A glutamate sits amid the largely nonpolar side chains of this site on large ribosomal subunit protein uL6. It projects from a helix, beside a strand bearing a tyrosine and a loop rich in proline. The starting design is a 64-residue minibinder that meets this surface with two helices.

Target sequence: MSRIGKRPVPVPAGVTVTVAGSAVTVKGPKGELQRTLPADIGVAVEGSEVVVTRPSDEARHRALHGLSRTLVANMVEGVSKGFQRALEIQGVGYKAEVQGGGLRLALGFSHPVQYPAPAGIKFTVDNNVLVKIEGCDKELVGQVAAELRSLRPPEPYKGKGIRYQGEQVRRKAGKTGAK

Starting binder: DDEDLYEFYYRLFEFFRRRFREGKKINEERLDMFIDMMKDSDSPYIQKLRREFKELKRLYKERQ

Computed backbone of the complex, before any changes:
Amino acid sequence: MSRIGKRPVPVPAGVTVTVAGSAVTVKGPKGELQRTLPADIGVAVEGSEVVVTRPSDEARHRALHGLSRTLVANMVEGVSKGFQRALEIQGVGYKAEVQGGGLRLALGFSHPVQYPAPAGIKFTVDNNVLVKIEGCDKELVGQVAAELRSLRPPEPYKGKGIRYQGEQVRRKAGKTGAK
Amino acid sequence: DDEDLYEFYYRLFEFFRRRFREGKKINEERLDMFIDMMKDSDSPYIQKLRREFKELKRLYKERQ
Repeated sequence: MSRIGKRPVPVPAGVTVTVAGSAVTVKGPKGELQRTLPADIGVAVEGSEVVVTRPSDEARHRALHGLSRTLVANMVEGVSKGFQRALEIQGVGYKAEVQGGGLRLALGFSHPVQYPAPAGIKFTVDNNVLVKIEGCDKELVGQVAAELRSLRPPEPYKGKGIRYQGEQVRRKAGKTGAK
Repeated sequence: DDEDLYEFYYRLFEFFRRRFREGKKINEERLDMFIDMMKDSDSPYIQKLRREFKELKRLYKERQ
């Protein structure tokens, strides 16, 4: 009972989960992921579900258990549905385009820069300003989005920079705000 | 030229350093990729920054 504290992870049709010791491999229509879970955490495929267990109720095991269940769930979702983040580029002269599977970025550095796509990441760009980042690995998609935004975070006066789609950017009044 | 790219790599370094300080996960393959991109630079400033990336990776691995 206490070793199975979290709900099992459902495995949808088209997704295969393979467990070898602490190594978990998840394959689906969008790709394949592999992760090694903490050694203390048990993982088993039971029918169309993945069951994640802990050896005790101590706080460390509860934390690792929850983390591990979330990691497996994200892998299953990633290879089945995929994850996406979108970025908006604002500012005169700022733009992006897909080149060689990565991005060629004009962001006010002295030259355009090539930002390589990690394995498992696909970029698409609409109108040179809407960058879509897709992949099976939720953490990697999020990290790539955050990396790109960090190159030119939105500035508070004109909003120039890279923001998450739908991100509210606080704007400060200009020097002559009466206009 | 390599001096012109220093700001690009520096902003990436600051991103990873902030994540490290905040206890957030860092994708080590991303660190490796940027370290590799800088390997042939003739700029002593970029090479110093490359060494800082490597040290950040080392500290991150120790925390894991």

That glutamate is the target's Glu147. All the structures and shifts in binding described here come from computation, and none has been measured. Each variant is made from, and compared with, the best design so far, called the parent.

Q: Binder Arg30, on helix 2, forms a salt bridge with target Glu147, hydrogen-bonds to Tyr115 and rests against Pro118 and Leu140. How does Arg30→Ala alter the interaction?

A: The predicted interaction is greatly diminished, and the parent stays. The variant cannot be placed reliably on the target. Alanine has neither the reach nor the charge of arginine, which probably anchors the binder by linking the target's helix and strand.

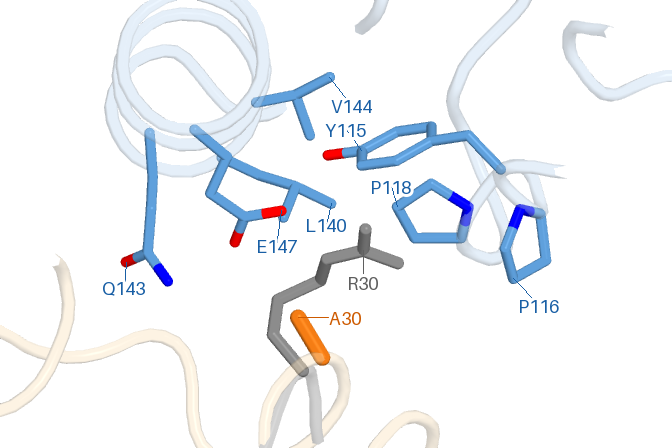
Arg30→Ala laid onto the parent's pose, with the old side chain gray, the new one orange and target residues, including Tyr115, Pro118 and Glu147, blue. Dashes in these pictures mark polar contacts in a single prediction; some don't hold up in repeat predictions, and the text doesn't count them.

Q: On binder helix 1, Phe8 touches target Phe109, Val113 and Leu151, while Phe15 covers Gln143, Ala146, Glu147 and Ser150. Does Phe8→Met with Phe15→Ser reduce binding?

A: Yes, predicted binding falls, and neither change is kept. Met8 reaches target Phe109 and Leu151 but misses Val113, and Ser15 makes no lasting contact. Removing two rings probably leaves less surface buried, though the cost cannot be divided between them.

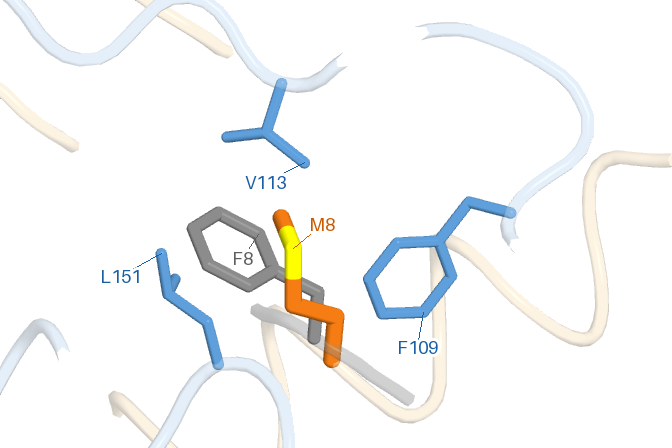
Phe8→Met beside target Phe109, Val113 and Leu151, with the parent laid onto the new pose.

Q: Binder Glu7, on helix 1, lies against target Phe109 and pairs with Arg152. Does Glu7→Tyr give a better, worse or equivalent binder?

A: A worse binder, by prediction, so glutamate stays. Tyrosine holds neither contact. It lacks the charge for a salt bridge, and its ring apparently finds no compensating fit.

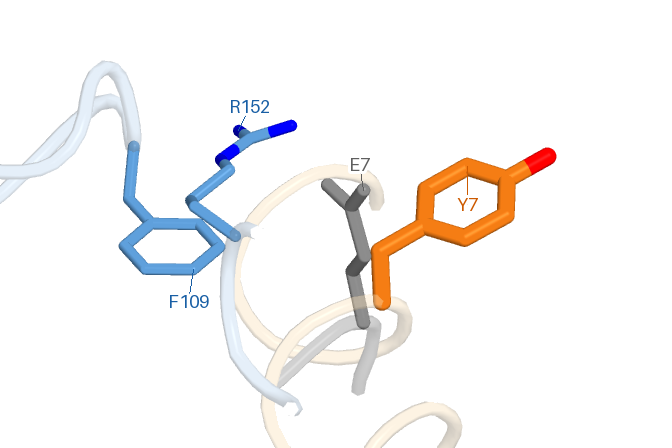
Glu7→Tyr with target Phe109 and Arg152.

Q: Binder Met33, on helix 2, touches target Pro116 and Pro118. Would Met33→Phe likely compromise the binder's hold?

A: Unlikely; the hold is predicted to tighten greatly, and this variant becomes the parent. Phe33 touches only Pro116, while binder Asn27 and Arg30 now lean on target Gln143. Aromatic rings often sit well against proline, and this one may also settle the neighbouring residues.

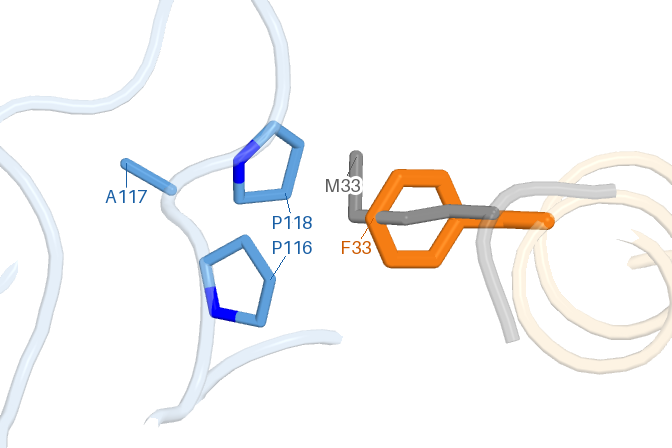
Met33→Phe with target Pro116, Ala117 and Pro118.

Q: In this parent, Asp4 on helix 1 touches and hydrogen-bonds to target His111, and Phe34 on helix 2 lies against target Glu147. How do Asp4→Glu and Phe34→Arg together alter the interaction?

A: The computed interaction is greatly diminished, and both changes are dropped. No dependable binding arrangement emerges, so contacts cannot show whether the longer acid, the replaced ring or both are responsible.

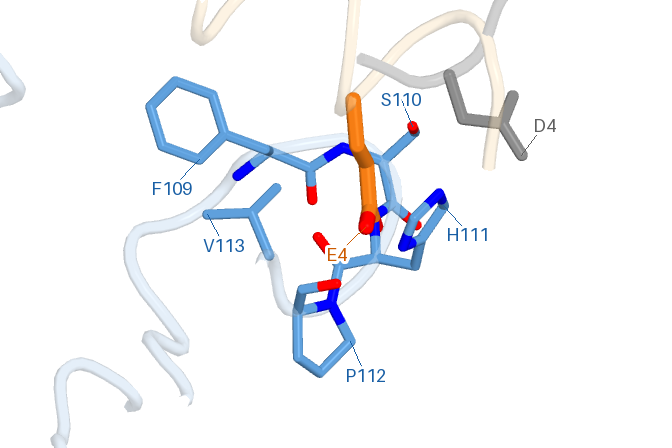
Asp4→Glu laid onto the parent's pose, with target residues Phe109 through Val113.

Q: Does Phe34→Lys alone, replacing the binder ring that rests on target Glu147, reduce binding?

A: Yes, predicted binding drops sharply, and Phe34 stays. Again the binder's placement is uncertain. A positive charge near a glutamate looks attractive, but this position seems to need a ring's broad surface, and partly burying a charge can be costly.

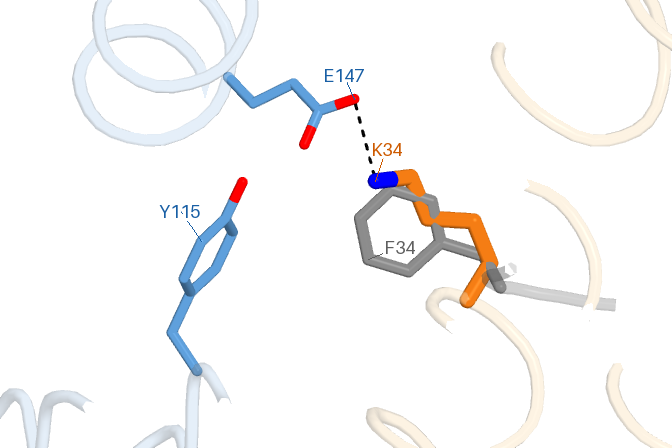
Phe34→Lys with target Tyr115 and Glu147.

Q: Binder Glu7 contacts target Phe109 and Arg152, while Phe16, further along helix 1, only grazes Gln143 and Glu147. Is the variant with Glu7→Lys and Phe16→Tyr better, worse or equivalent?

A: It is predicted to bind worse and is set aside. Tyr16 hydrogen-bonds to target Gln143 and Glu147, while Lys7 still touches Phe109 but loses the salt bridge. The charge reversal may outweigh the new bonds, or those bonds may not repay the hydroxyl's removal from water.

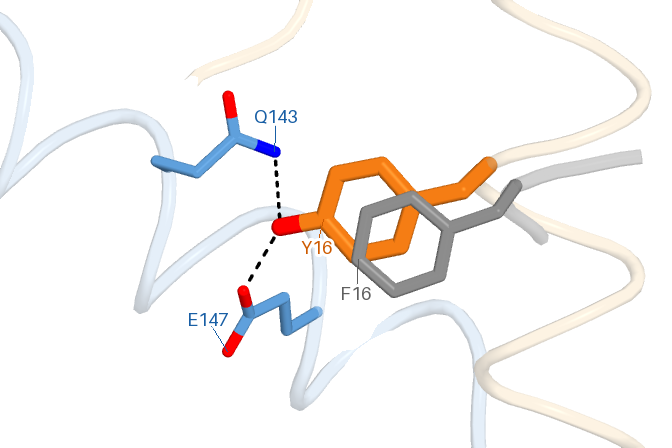
Phe16→Tyr with target Gln143 and Glu147.

Q: Binder Arg11, on helix 1, leans on target Leu151, close to the like charge of Arg152. Would Arg11→Asp likely compromise the hold?

A: Yes, the hold is expected to weaken severely, so arginine remains. Asp11 has no stable partner on the target. The packing offered by arginine's long stem probably matters more than any repulsion at its tip.

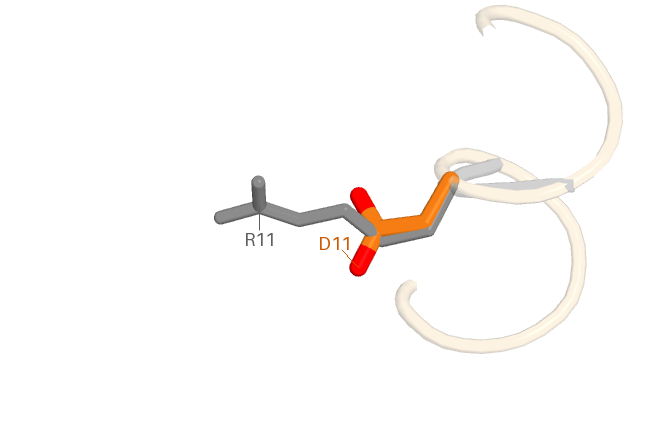
Arg11→Asp, with the parent laid onto the new pose and no target residue near enough to draw.

Q: With binder Arg11 against target Leu151 and binder Phe34 against Glu147, how do Arg11→Leu and Phe34→Tyr alter the interaction?

A: The modelled interaction is diminished, and the parent stands. Leu11 touches target Phe109 and Leu151, and Tyr34 adds hydrogen bonds to Tyr115 and Glu147. These contacts look favorable and do not explain the decline.

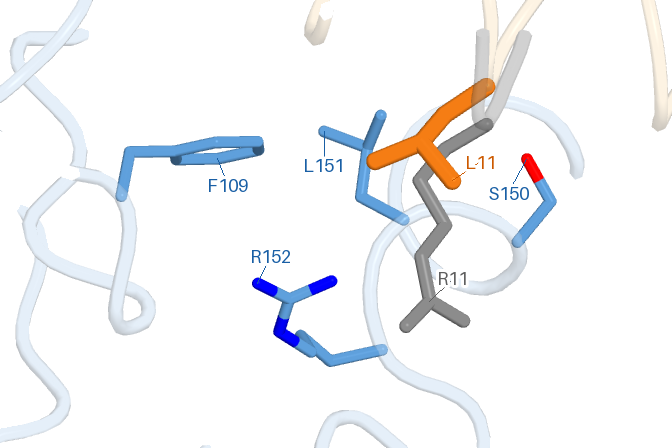
Arg11→Leu with target Phe109, Ser150, Leu151 and Arg152.

Q: Binder Phe16 makes only glancing contact with target Gln143 and Glu147. Does Phe16→Asp reduce binding?

A: Yes, the predicted reduction is large, and the change is discarded. Asp16 finds no steady partner and the binder shifts, its Asp4 leaving target His111 and its Glu7 leaving Phe109. Repulsion from Glu147 is a plausible cause, and the lost ring may also have supported the binder's own fold.

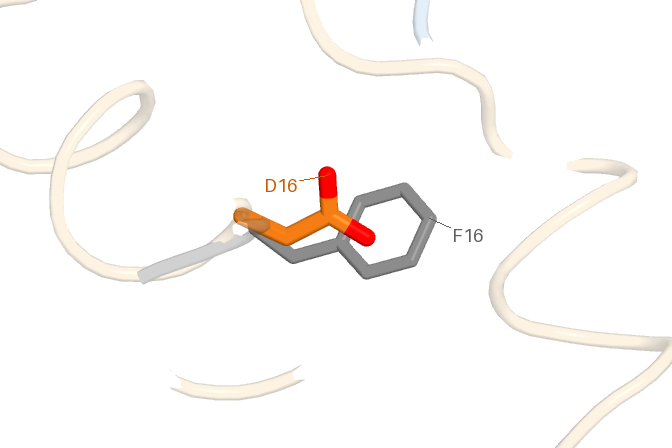
Phe16→Asp, with the parent laid onto the new pose and no target residue within drawing range.

Q: Binder Phe33 sits against target Pro116. Does Phe33→Val make a better, worse or equivalent binder?

A: A worse one, as computed, so Phe33 is retained. Valine still reaches Pro116, but binder Arg30 loses its contact with target Gln143, and binder Leu12 its contact with Glu147. A small branched side chain probably covers the proline less well than a flat ring.

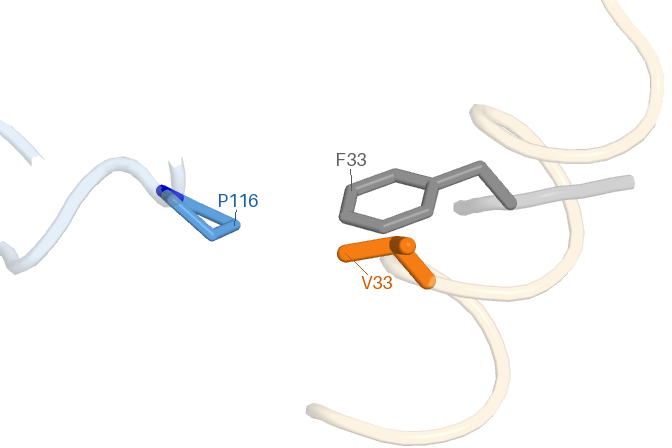
Phe33→Val with target Pro116.

Q: Would Phe34→Val, at the binder position that lies against target Glu147, likely compromise the hold?

A: Yes, a looser hold is predicted, and the parent is unchanged. Val34 makes no sustained contact with the target. Being nonpolar is apparently not enough here, because the side chain must also span the gap.

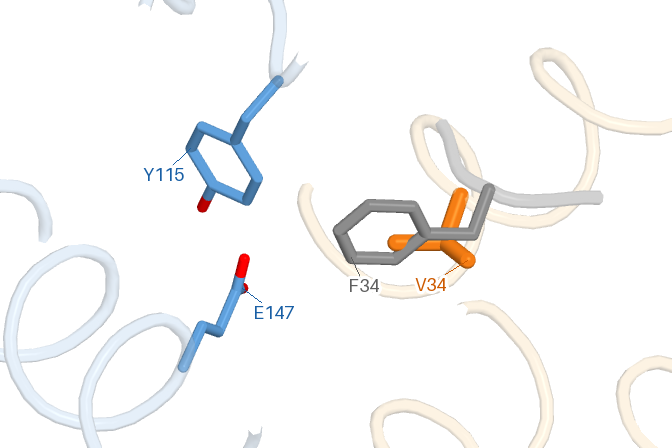
Phe34→Val with target Tyr115 and Glu147.

Q: Binder Leu5, on helix 1, touches target Val113, and Lys25, in the binder's loop, just brushes Glu139. How do Leu5→Met and Lys25→Met alter the interaction?

A: The predicted interaction is diminished, and neither change carries forward. Met5 keeps the Val113 contact, while Met25 has no regular contact with the target. Greater flexibility at position 5 or a lost weak attraction at 25 could contribute, but the contacts do not settle it.

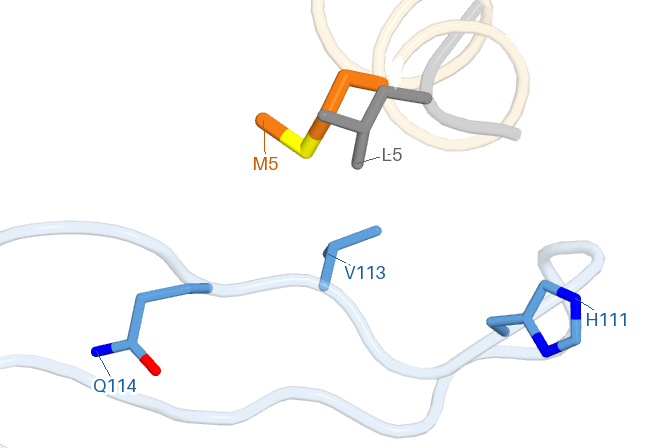
Leu5→Met with target His111, Val113 and Gln114.

Q: Binder Leu12, on helix 1, nestles against target Glu147 and Leu151. Does Leu12→Thr reduce binding?

A: Yes, computed binding falls steeply, and leucine stays. The variant has no convincing placement on the target. Threonine is shorter, more polar and less suited to a helix, so it probably disrupts packing at the centre of the interface.

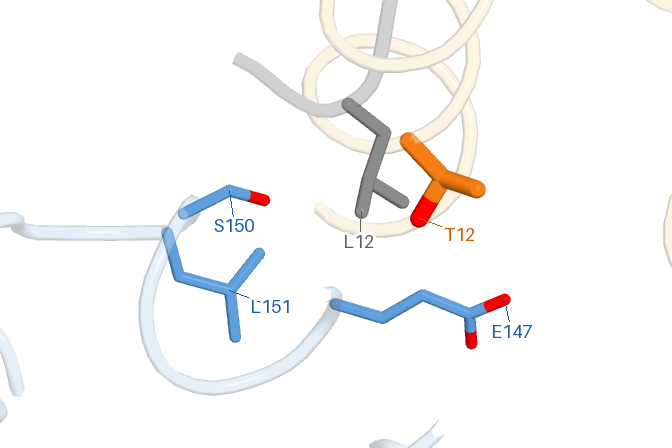
Leu12→Thr with target Glu147, Ser150 and Leu151.

Q: In the current parent, Phe8 touches target Val113, Tyr115 and Leu151. Is the Phe8→Ile variant better, worse or equivalent?

A: It is predicted to be a far worse binder and is not kept. Ile8 touches target Phe109 and Val113 but misses Tyr115 and Leu151, and the binder's Glu7 loses its salt bridge. Isoleucine branches right beside the backbone, a shape that may fit this patch poorly.

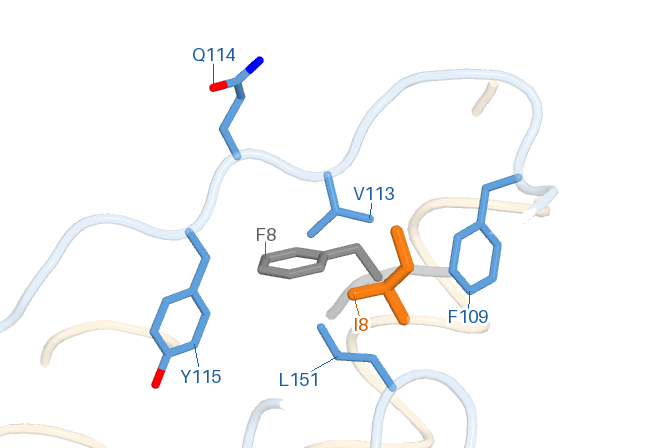
Phe8→Ile with target residues including Phe109, Val113, Tyr115 and Leu151.

Q: Binder Phe8 meets target Val113, Tyr115 and Leu151, and binder Phe34 meets Glu147. Would Phe8→Leu with Phe34→Tyr likely compromise the hold?

A: Unlikely; the hold is predicted to tighten, and this variant becomes the parent. Leu8 gives up target Leu151 but keeps Val113 and, unlike isoleucine, Tyr115. Tyr34 still rests on Glu147 and adds a hydrogen bond to it, while binder Glu7 loses its salt bridge. Leucine's shape and the new bond may both help, but neither change is tested alone.

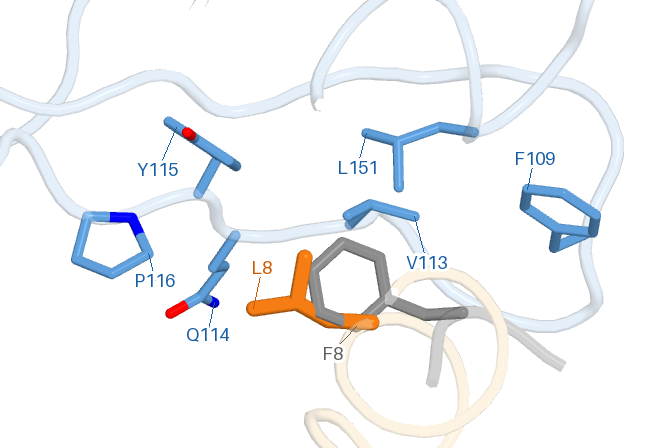
Phe8→Leu with target residues including Val113, Tyr115 and Leu151.

This variant is the best design overall. It carries Phe8→Leu, Met33→Phe and Phe34→Tyr, and is predicted to bind far better than the starting design, with a confidently modelled interface.

Final binder: DDEDLYELYYRLFEFFRRRFREGKKINEERLDFYIDMMKDSDSPYIQKLRREFKELKRLYKERQ

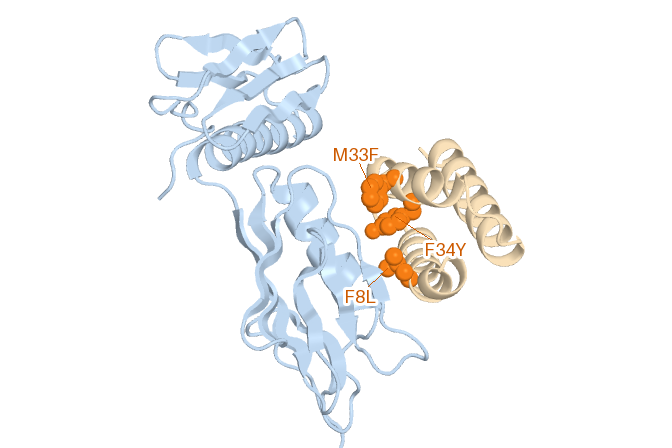
The whole final complex, with the target pale blue, the binder pale orange and the side chains that differ from the start as orange spheres.

The predictions favor a binder that surrounds target Glu147 while covering the nonpolar surface nearby. On binder helix 2, that means arginine at 30 to link Glu147 and Tyr115, phenylalanine at 33 against Pro116, and an aromatic ring at 34 against Glu147. On helix 1, they favor leucine at 12, a long side chain such as arginine at 11 against target Leu151, and a residue at 8 that reaches Val113 and Tyr115, with leucine doing best when paired with Tyr34. Binder Glu7 and Phe16 are worth keeping, as is probably Phe15, although Glu7's salt bridge appears dispensable.

The predictions disfavor short side chains at binder positions 12, 30, 33 and 34, isoleucine at 8, aspartate at 11 or 16, and positive charge at 34. Placing an opposite charge nearby or adding hydrogen bonds does not ensure better predicted binding, and the favored side chains are those with the length and shape to sit closely against the target.